The binder covers a surface of the anti-sigma factor ChrR, from Pseudomonadota, that is built mostly of loops and mixes charged and polar side chains with a few hydrophobic ones. All structures and binding changes described here are computed, and none has been tested by experiment.

Target sequence: MSEMFEVADNVDVLKLPVAESLILKSREMPWQHSDAPGFWVKPLVEDECQGIRTWLMKVDAGAFSEMHGHRQYEQIYVLEGSFYDQDNVYGPGDFIVRAPGALHTAGSEEGALVLLFYSSKANAG

Starting minibinder, 94 residues: GLTLREKMIKAIKRLLRRPKKPPVELSELSDEVIEKLMKLAREYLEAKERAIEAWLKFQSGEGSEEAYERAAADYGEKHRKLKKYADEQYEKHQ

Backbone model:
């Protein structure tokens, strides 16, 4: 049961454009495994030089990730389901901003879909 | 602001509720269970404070990344211990 992979336009992760606009048809992208069981990602934008990452993340029902932090600001918009950390439960339309180094757990009882944005200060120490 | 005891109770209550299920109220728990929850919550909150301090020192150049990583791991361990015991108590009261 092998299938020929056909790459549609812009199904690979994007770099930031210089002058024009880009489109990514994320619904045609496969979910990728993350290091955390039950956490799946679709990288939409990854530009290390500009300190920018934008991911779509799907969290399986019952998935849990232990306390961790990020070196970048993390912004989270909940699209579907529910998502929790050690302090709160979040539903669709909720928006979370975490400082660099802000430690948190992550999980979902019913499953969740979230949009993640990571950013760094330009030339900031 | 909240006292340490109030922060401990808040942390415990957060762990004894579920998004779509009835919470377990502290009044449903024995004194022995409450005492253990309070001890674990204190350790958890103290580890949180140490991790925040270690992060700030690391960012200012006054502390090492290794010291931060150790404090972060300790905070995670204390959270795990508190959560495990709270989850066990939640399940017993269903």
């Amino acid at each position: 049961m092998s299938e020929m992979f056909e790459v549609a336009d812009n199904v690979d992760v994007l770099k930031l454009p210089v002058a024009e606009s880009l489109i990514l048809k994320s619904r045609e992208m496969p979910w990728q495994h993350s290091d955390a069981p039950g956490f799946w990602v679709k990288p939409l934008v990854e530009d290390e030089c500009q300190g920018i990452r934008t991911w779509l993340m799907k969290v399986d029902a019952g998935a849990f990730s232990e306390m961790h932090g990020h070196r970048q600001y993390e912004q989270i918009y909940v699209l579907e389901g529910s998502f929790y950390d050690q302090d709160n439960v979040y539903g669709p339309g909720d928006f979370i901003v975490r400082a660099p180094g802000a430690l948190h757990t992550a999980g979902s009882e019913e499953g969740a879909l979230v949009l993640l944005f990571y950013s760094s200060k330009a030339n900031a120490g | 602001g909240l006292t340490l005891r109030e922060k401990m109770i808040k942390a415990i209550k957060r762990l004894l509720r579920r998004p779509k299920k009835p919470p377990v109220e502290l009044s449903e728990l024995s004194d022995e269970v409450i005492e253990k929850l309070m001890k674990l919550a204190r350790e958890y909150l103290e580890a949180k404070e140490r991790a925040i301090e270690a992060w700030l020192k690391f960012q200012s150049g006054e502390g090492s990344e290794e010291a931060y990583e150790r404090a972060a791991a300790d905070y995670g361990e204390k959270h795990r211990k508190l959560k495990k015991y709270a989850d066990e108590q939640y399940e017993k009261h269903q």

Each variant makes substitutions in the best binder so far, the incumbent, and is compared with it.

## Variant 1

Assume E65->R is introduced. Is binding predicted to drop?

Prediction: Yes, it is predicted to drop. E65, on the binder's third helix, forms a salt bridge with target R71. With arginine there, the binder has no reliable modelled position, plausibly because two positive charges now face each other.

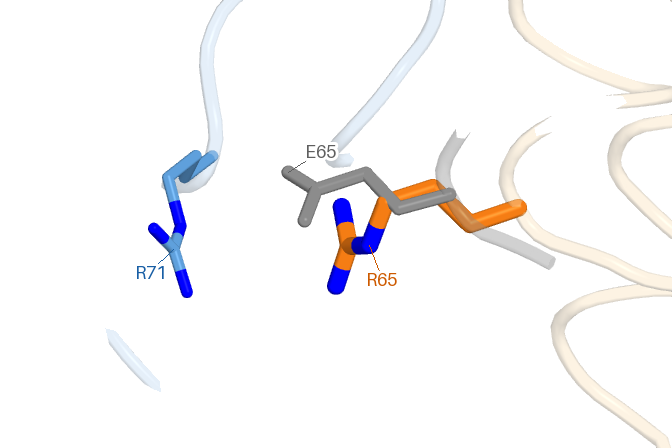
E65->R near target R71, with the old side chain gray, the new one orange and the target residue blue. Each close-up shows one of several predicted models, with close polar atoms joined by dashes; the text counts only contacts that most of the models share.

## Variant 2

Is R14->K likely to make the binder stickier?

Prediction: No, binding is likely unchanged. R14, on the binder's first helix, hydrogen-bonds to the backbone of target D85 and rests against D87. Lysine, also long and positive, keeps both contacts and adds target Q86 without evident benefit. The incumbent stays.

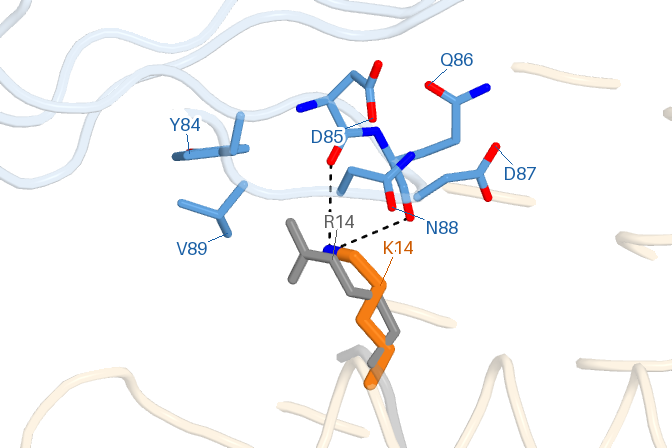
R14->K beside target residues Y84 through V89.

## Variant 3

What is the likely effect of R18->E + E65->H?

Prediction: Likely a loss in binding. Binder loop residue R18 only grazes target E109, while E65 pairs with target R71. The variant cannot be placed confidently. Glutamate may repel E109, and mostly neutral histidine is a poor partner for R71, but the two effects cannot be separated.

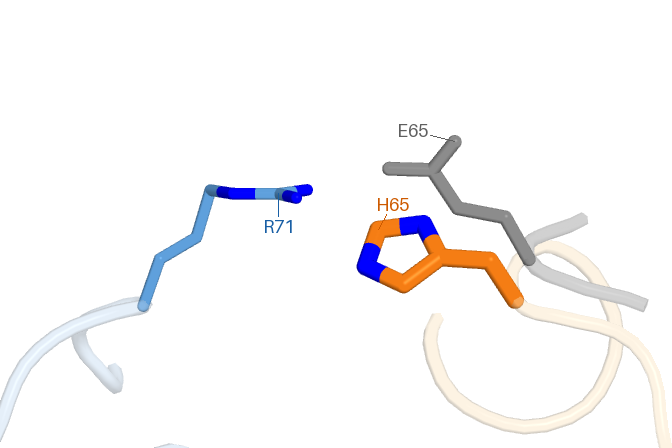
E65->H beside target R71.

## Variant 4

Suppose the binder carries E65->H + E69->K. Is binding expected to fall?

Prediction: Yes, it is expected to fall. Binder E69 has no persistent target contact, but lies one helical turn from E65. Removing both acids and adding lysine plausibly makes this stretch unwelcoming to target R71, though the modelled complex is too uncertain to show how.

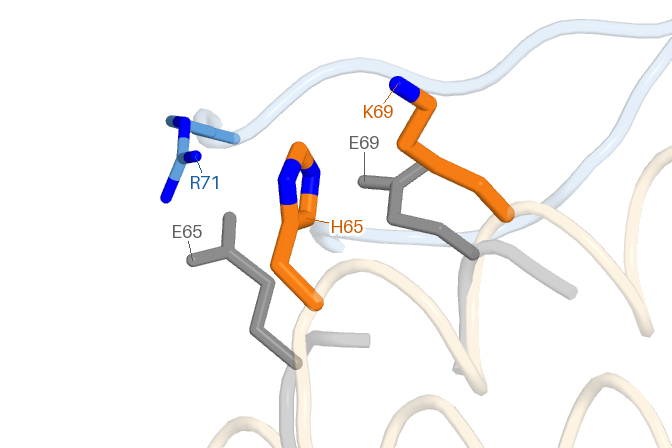
E65->H + E69->K near target R71.

## Variant 5

Is A51->K likely to strengthen binding?

Prediction: No, it likely weakens it. A51, on the binder's second helix, just brushes target L103. With lysine, no dependable arrangement emerges. A long, charged side chain may fit poorly beside that hydrophobic leucine.

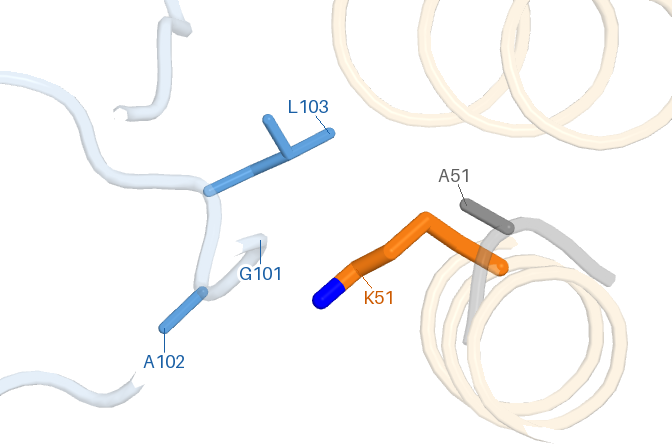
A51->K near target G101, A102 and L103.

## Variant 6

What is P19->R likely to do?

Prediction: It likely improves binding, and the variant becomes the incumbent. In the binder's loop, P19 makes only glancing contact with target V89 and E109, whereas arginine lies against target S82. Either that contact or release from proline's rigid backbone could account for the gain.

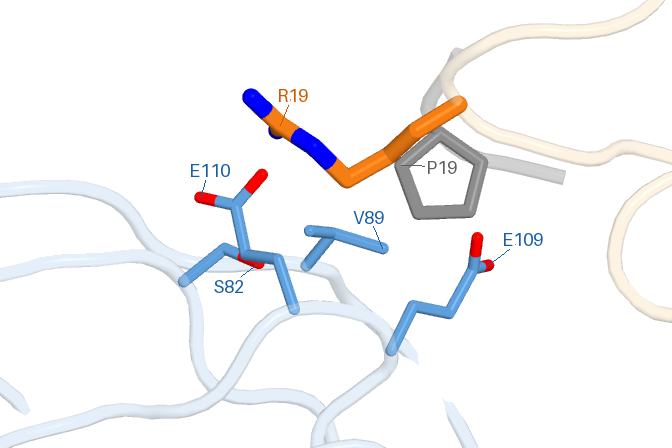
P19->R among target S82, V89, E109 and E110.

## Variant 7

Assume A72->L is introduced. Is binding predicted to drop?

Prediction: Yes, it is predicted to drop sharply. A72, on the binder's third helix, sits against target L103, and the leucine variant has no convincing placement. The likely reason is space: a methyl group fits where a larger hydrophobic group would force the surfaces apart.

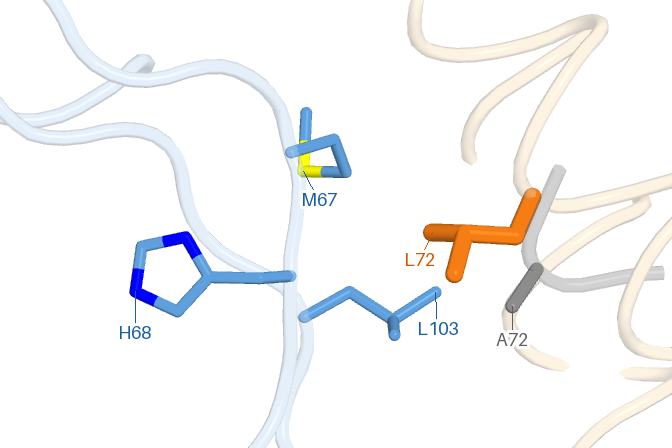
A72->L near target M67, H68 and L103.

## Variant 8

Is R19->G likely to make the binder stickier?

Prediction: No, binding likely stays about level, so R19 remains. Glycine gives up target S82 and scarcely reaches E109, while binder R14 picks up target Y84. Since glycine does about as well as arginine, the earlier gain may owe more to removing proline than to any new contact.

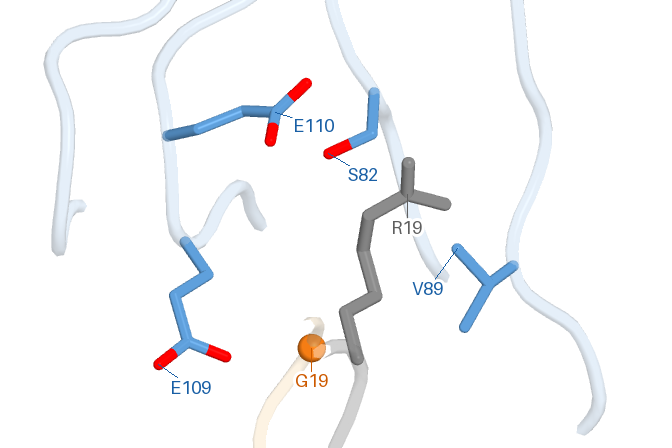
R19->G among target S82, V89, E109 and E110.

## Variant 9

What is the likely effect of R19->P + R80->K?

Prediction: Likely weaker binding. Proline exchanges contact with target S82 for E109. On the binder's third helix, K80 preserves the salt bridge that R80 makes with target E66. Proline is the likelier cause, given variant 6, although lysine is not tested alone.

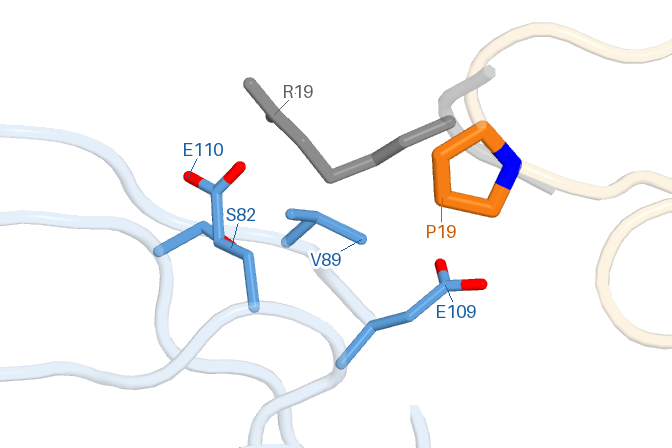
R19->P among target S82, V89, E109 and E110.

## Variant 10

Suppose E65->D is made. Is binding expected to fall?

Prediction: No, it is expected to rise, and D65 is carried forward. Both acids form a salt bridge with target R71, so the contacts alone do not explain the gain. Aspartate, one carbon shorter, may hold the charge in place with less flexibility to lose.

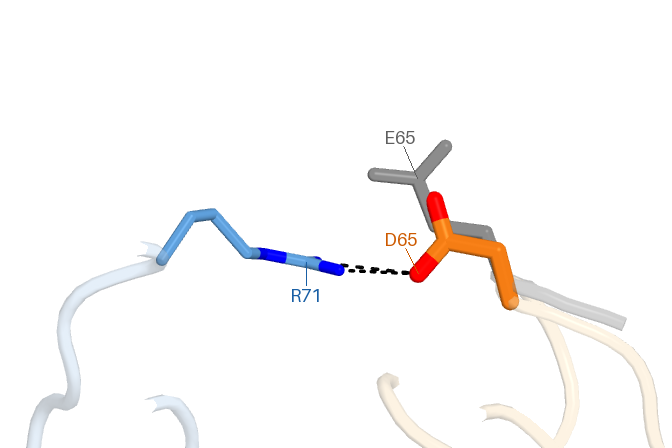
E65->D beside target R71.

## Variant 11

Is R14->H likely to tighten binding?

Prediction: Yes, binding is likely tighter, and H14 joins the incumbent. Histidine keeps the hydrogen bond to the target's D85 backbone and extends the packing from D87 to Q86 and N88. Its compact ring seems to suit this loop, even though binder Y75 loses a hydrogen bond to target Q86.

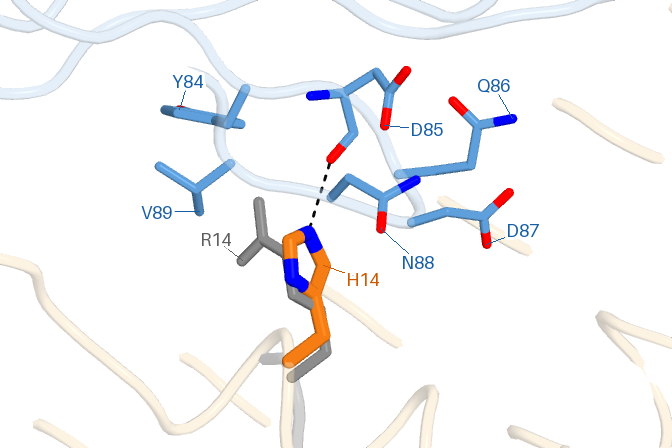
R14->H beside target residues Y84 through V89.

## Variant 12

What is the likely result of Y44->H + Y75->W?

Prediction: Likely a large loss in binding. On the binder's second helix, Y44 lightly touches target M67, Q86 and D87, while histidine holds no lasting contact. On the third, tryptophan meets target M67 and L103 as Y75 does. Binder R18 also leaves target E109. A gap at 44 or excess bulk at 75 could be responsible.

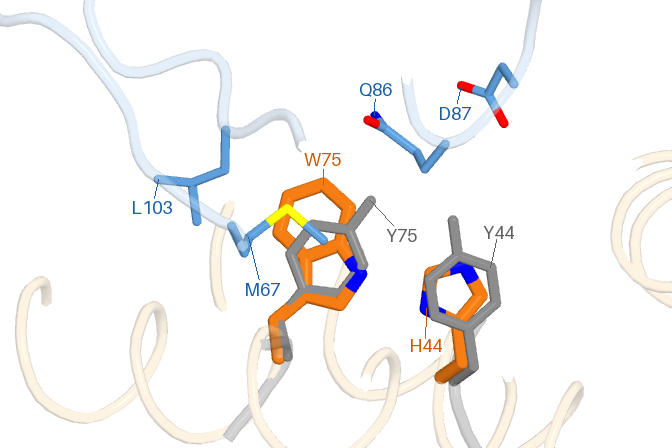
Y44->H + Y75->W near target M67, Q86, D87 and L103.

## Variant 13

Assume H14->N is introduced. Is binding predicted to drop?

Prediction: Yes, a drop is predicted. Asparagine hydrogen-bonds to the target backbone at D87 instead of D85 and loses the packing along Q86 to N88. Binder R18 loses target E109, and binder K48 loses its salt bridge to target D87. Asparagine may be too small to cover this loop as histidine, arginine and lysine do.

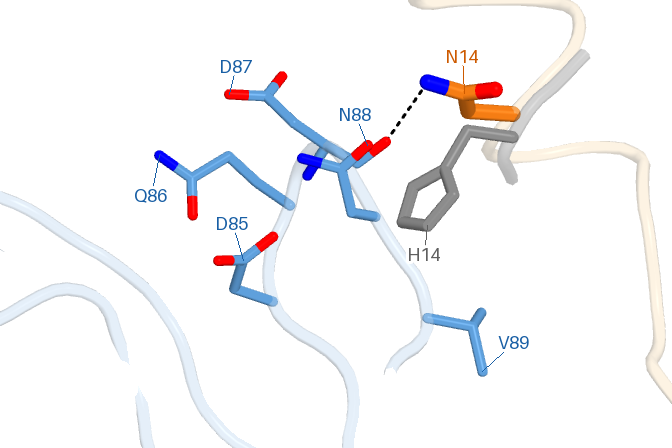
H14->N beside target residues D85 through V89.

## Variant 14

Is H14->N + Y75->F likely to make the binder stickier?

Prediction: No, likely less sticky. Binder N14 again has only a hydrogen bond to the target's D87 backbone, while phenylalanine retains tyrosine's contacts with target M67 and L103. H14->N is unfavorable by itself, so this says little about the tyrosine hydroxyl.

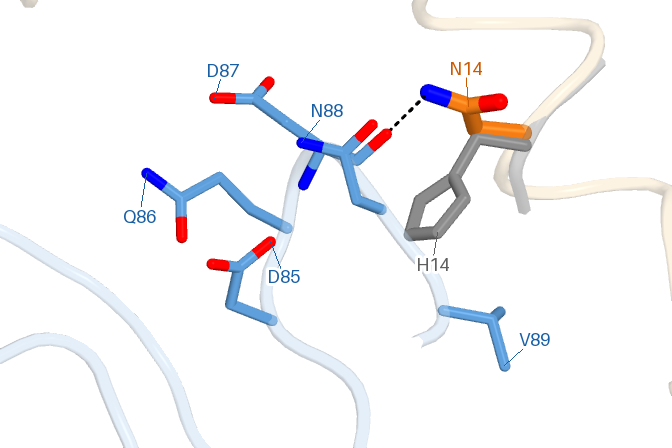
H14->N with target D85, Q86, D87, N88 and V89.

## Variant 15

What is the likely effect of R18->I + Y75->D?

Prediction: Likely reduced binding. Binder residue 18 shifts from target E109 to Y84, and residue 75 keeps target L103 but loses M67, which binder Y44 now contacts. Binder R19 trades target S82 and its E110 salt bridge for E109 and a hydrogen bond to the G62 backbone. Putting a charge on a hydrophobic patch is plausibly costly, but the rearranged loop contacts may matter too.

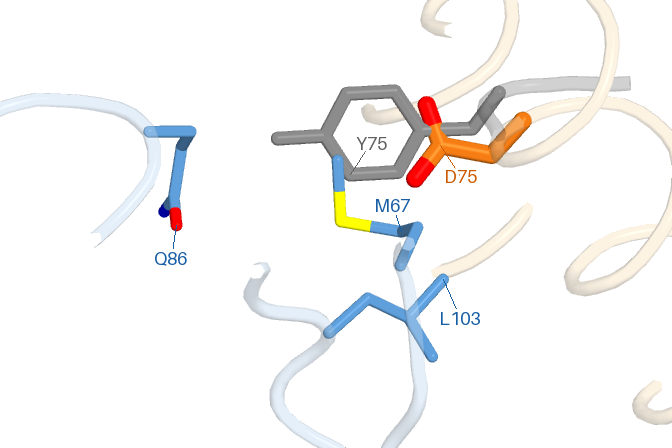
Y75->D near target M67, Q86 and L103.

## Variant 16

Suppose the binder carries K20->H + G76->Y. Is binding expected to fall?

Prediction: Yes, a steep fall is expected. Binder loop residue K20 forms a salt bridge with target E110, and G76, on the third helix, skims target M67. The variant has no trustworthy modelled fit. Histidine may forfeit the charge pair, and tyrosine may crowd the interface, but neither is tested alone.

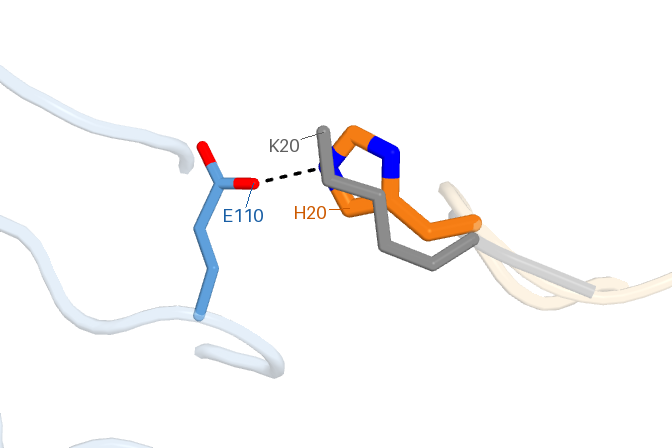
K20->H beside target E110.

## Variant 17

Is I34->E + K48->R likely to strengthen binding?

Prediction: Yes, binding is likely stronger, and both substitutions are kept. Both lie on the binder's second helix. Residue 34 has no stable target contact before or after, R48 maintains the salt bridge to target D87, and binder R19 gains contact with target E109. Arginine's broad charged group may pair better with aspartate, but neither substitution can be credited alone.

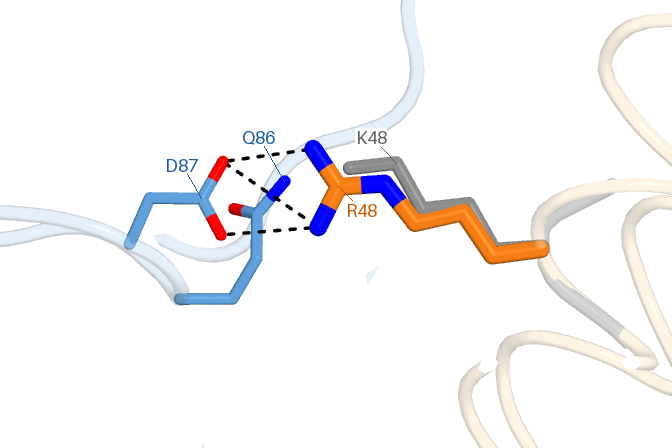
K48->R near target Q86 and D87.

## The final design

The last incumbent is the best overall and is predicted to bind far better than the start. It carries R14->H + P19->R + I34->E + K48->R + E65->D.

Final sequence: GLTLREKMIKAIKHLLRRRKKPPVELSELSDEVEEKLMKLAREYLEARERAIEAWLKFQSGEGSDEAYERAAADYGEKHRKLKKYADEQYEKHQ

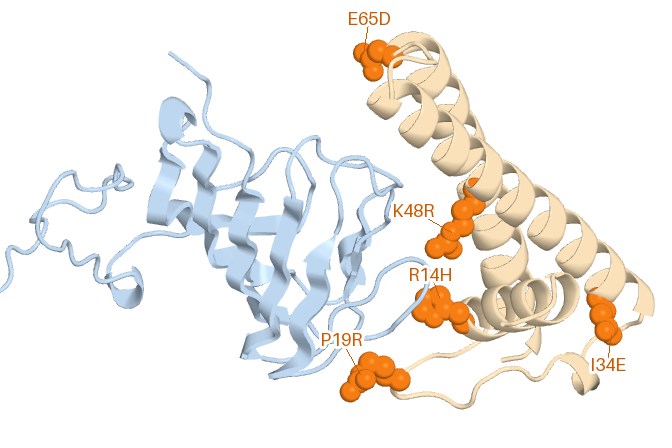
The final complex, with the target pale blue, the binder pale orange and side chains that differ from the start as orange spheres.

## What ChrR wants from a binder

The predictions favor matched charges. Binder position 65 prefers an acid, especially aspartate, opposite target R71, which also pairs with binder E69 in the final model. Basic side chains at binder 48 and 80 meet target D87 and E66, and the binder's basic loop faces target E109 and E110. At binder 14, histidine fares best, combining backbone hydrogen bonds with packing along target Q86 to N88.

The target's hydrophobic M67 and L103 are covered by the binder's small A72 and the rings of Y68, Y75 and H79. Binder W55 and Y68 hydrogen-bond to the target backbone at P100 and G101, and binder K83 rests on target F64, though no variant probes these three.

The predictions disfavor arginine at binder 65, leucine at 72, lysine at 51, proline at 19 and asparagine at 14. Paired substitutions also suggest, less certainly, keeping K20, Y44, Y75 and G76.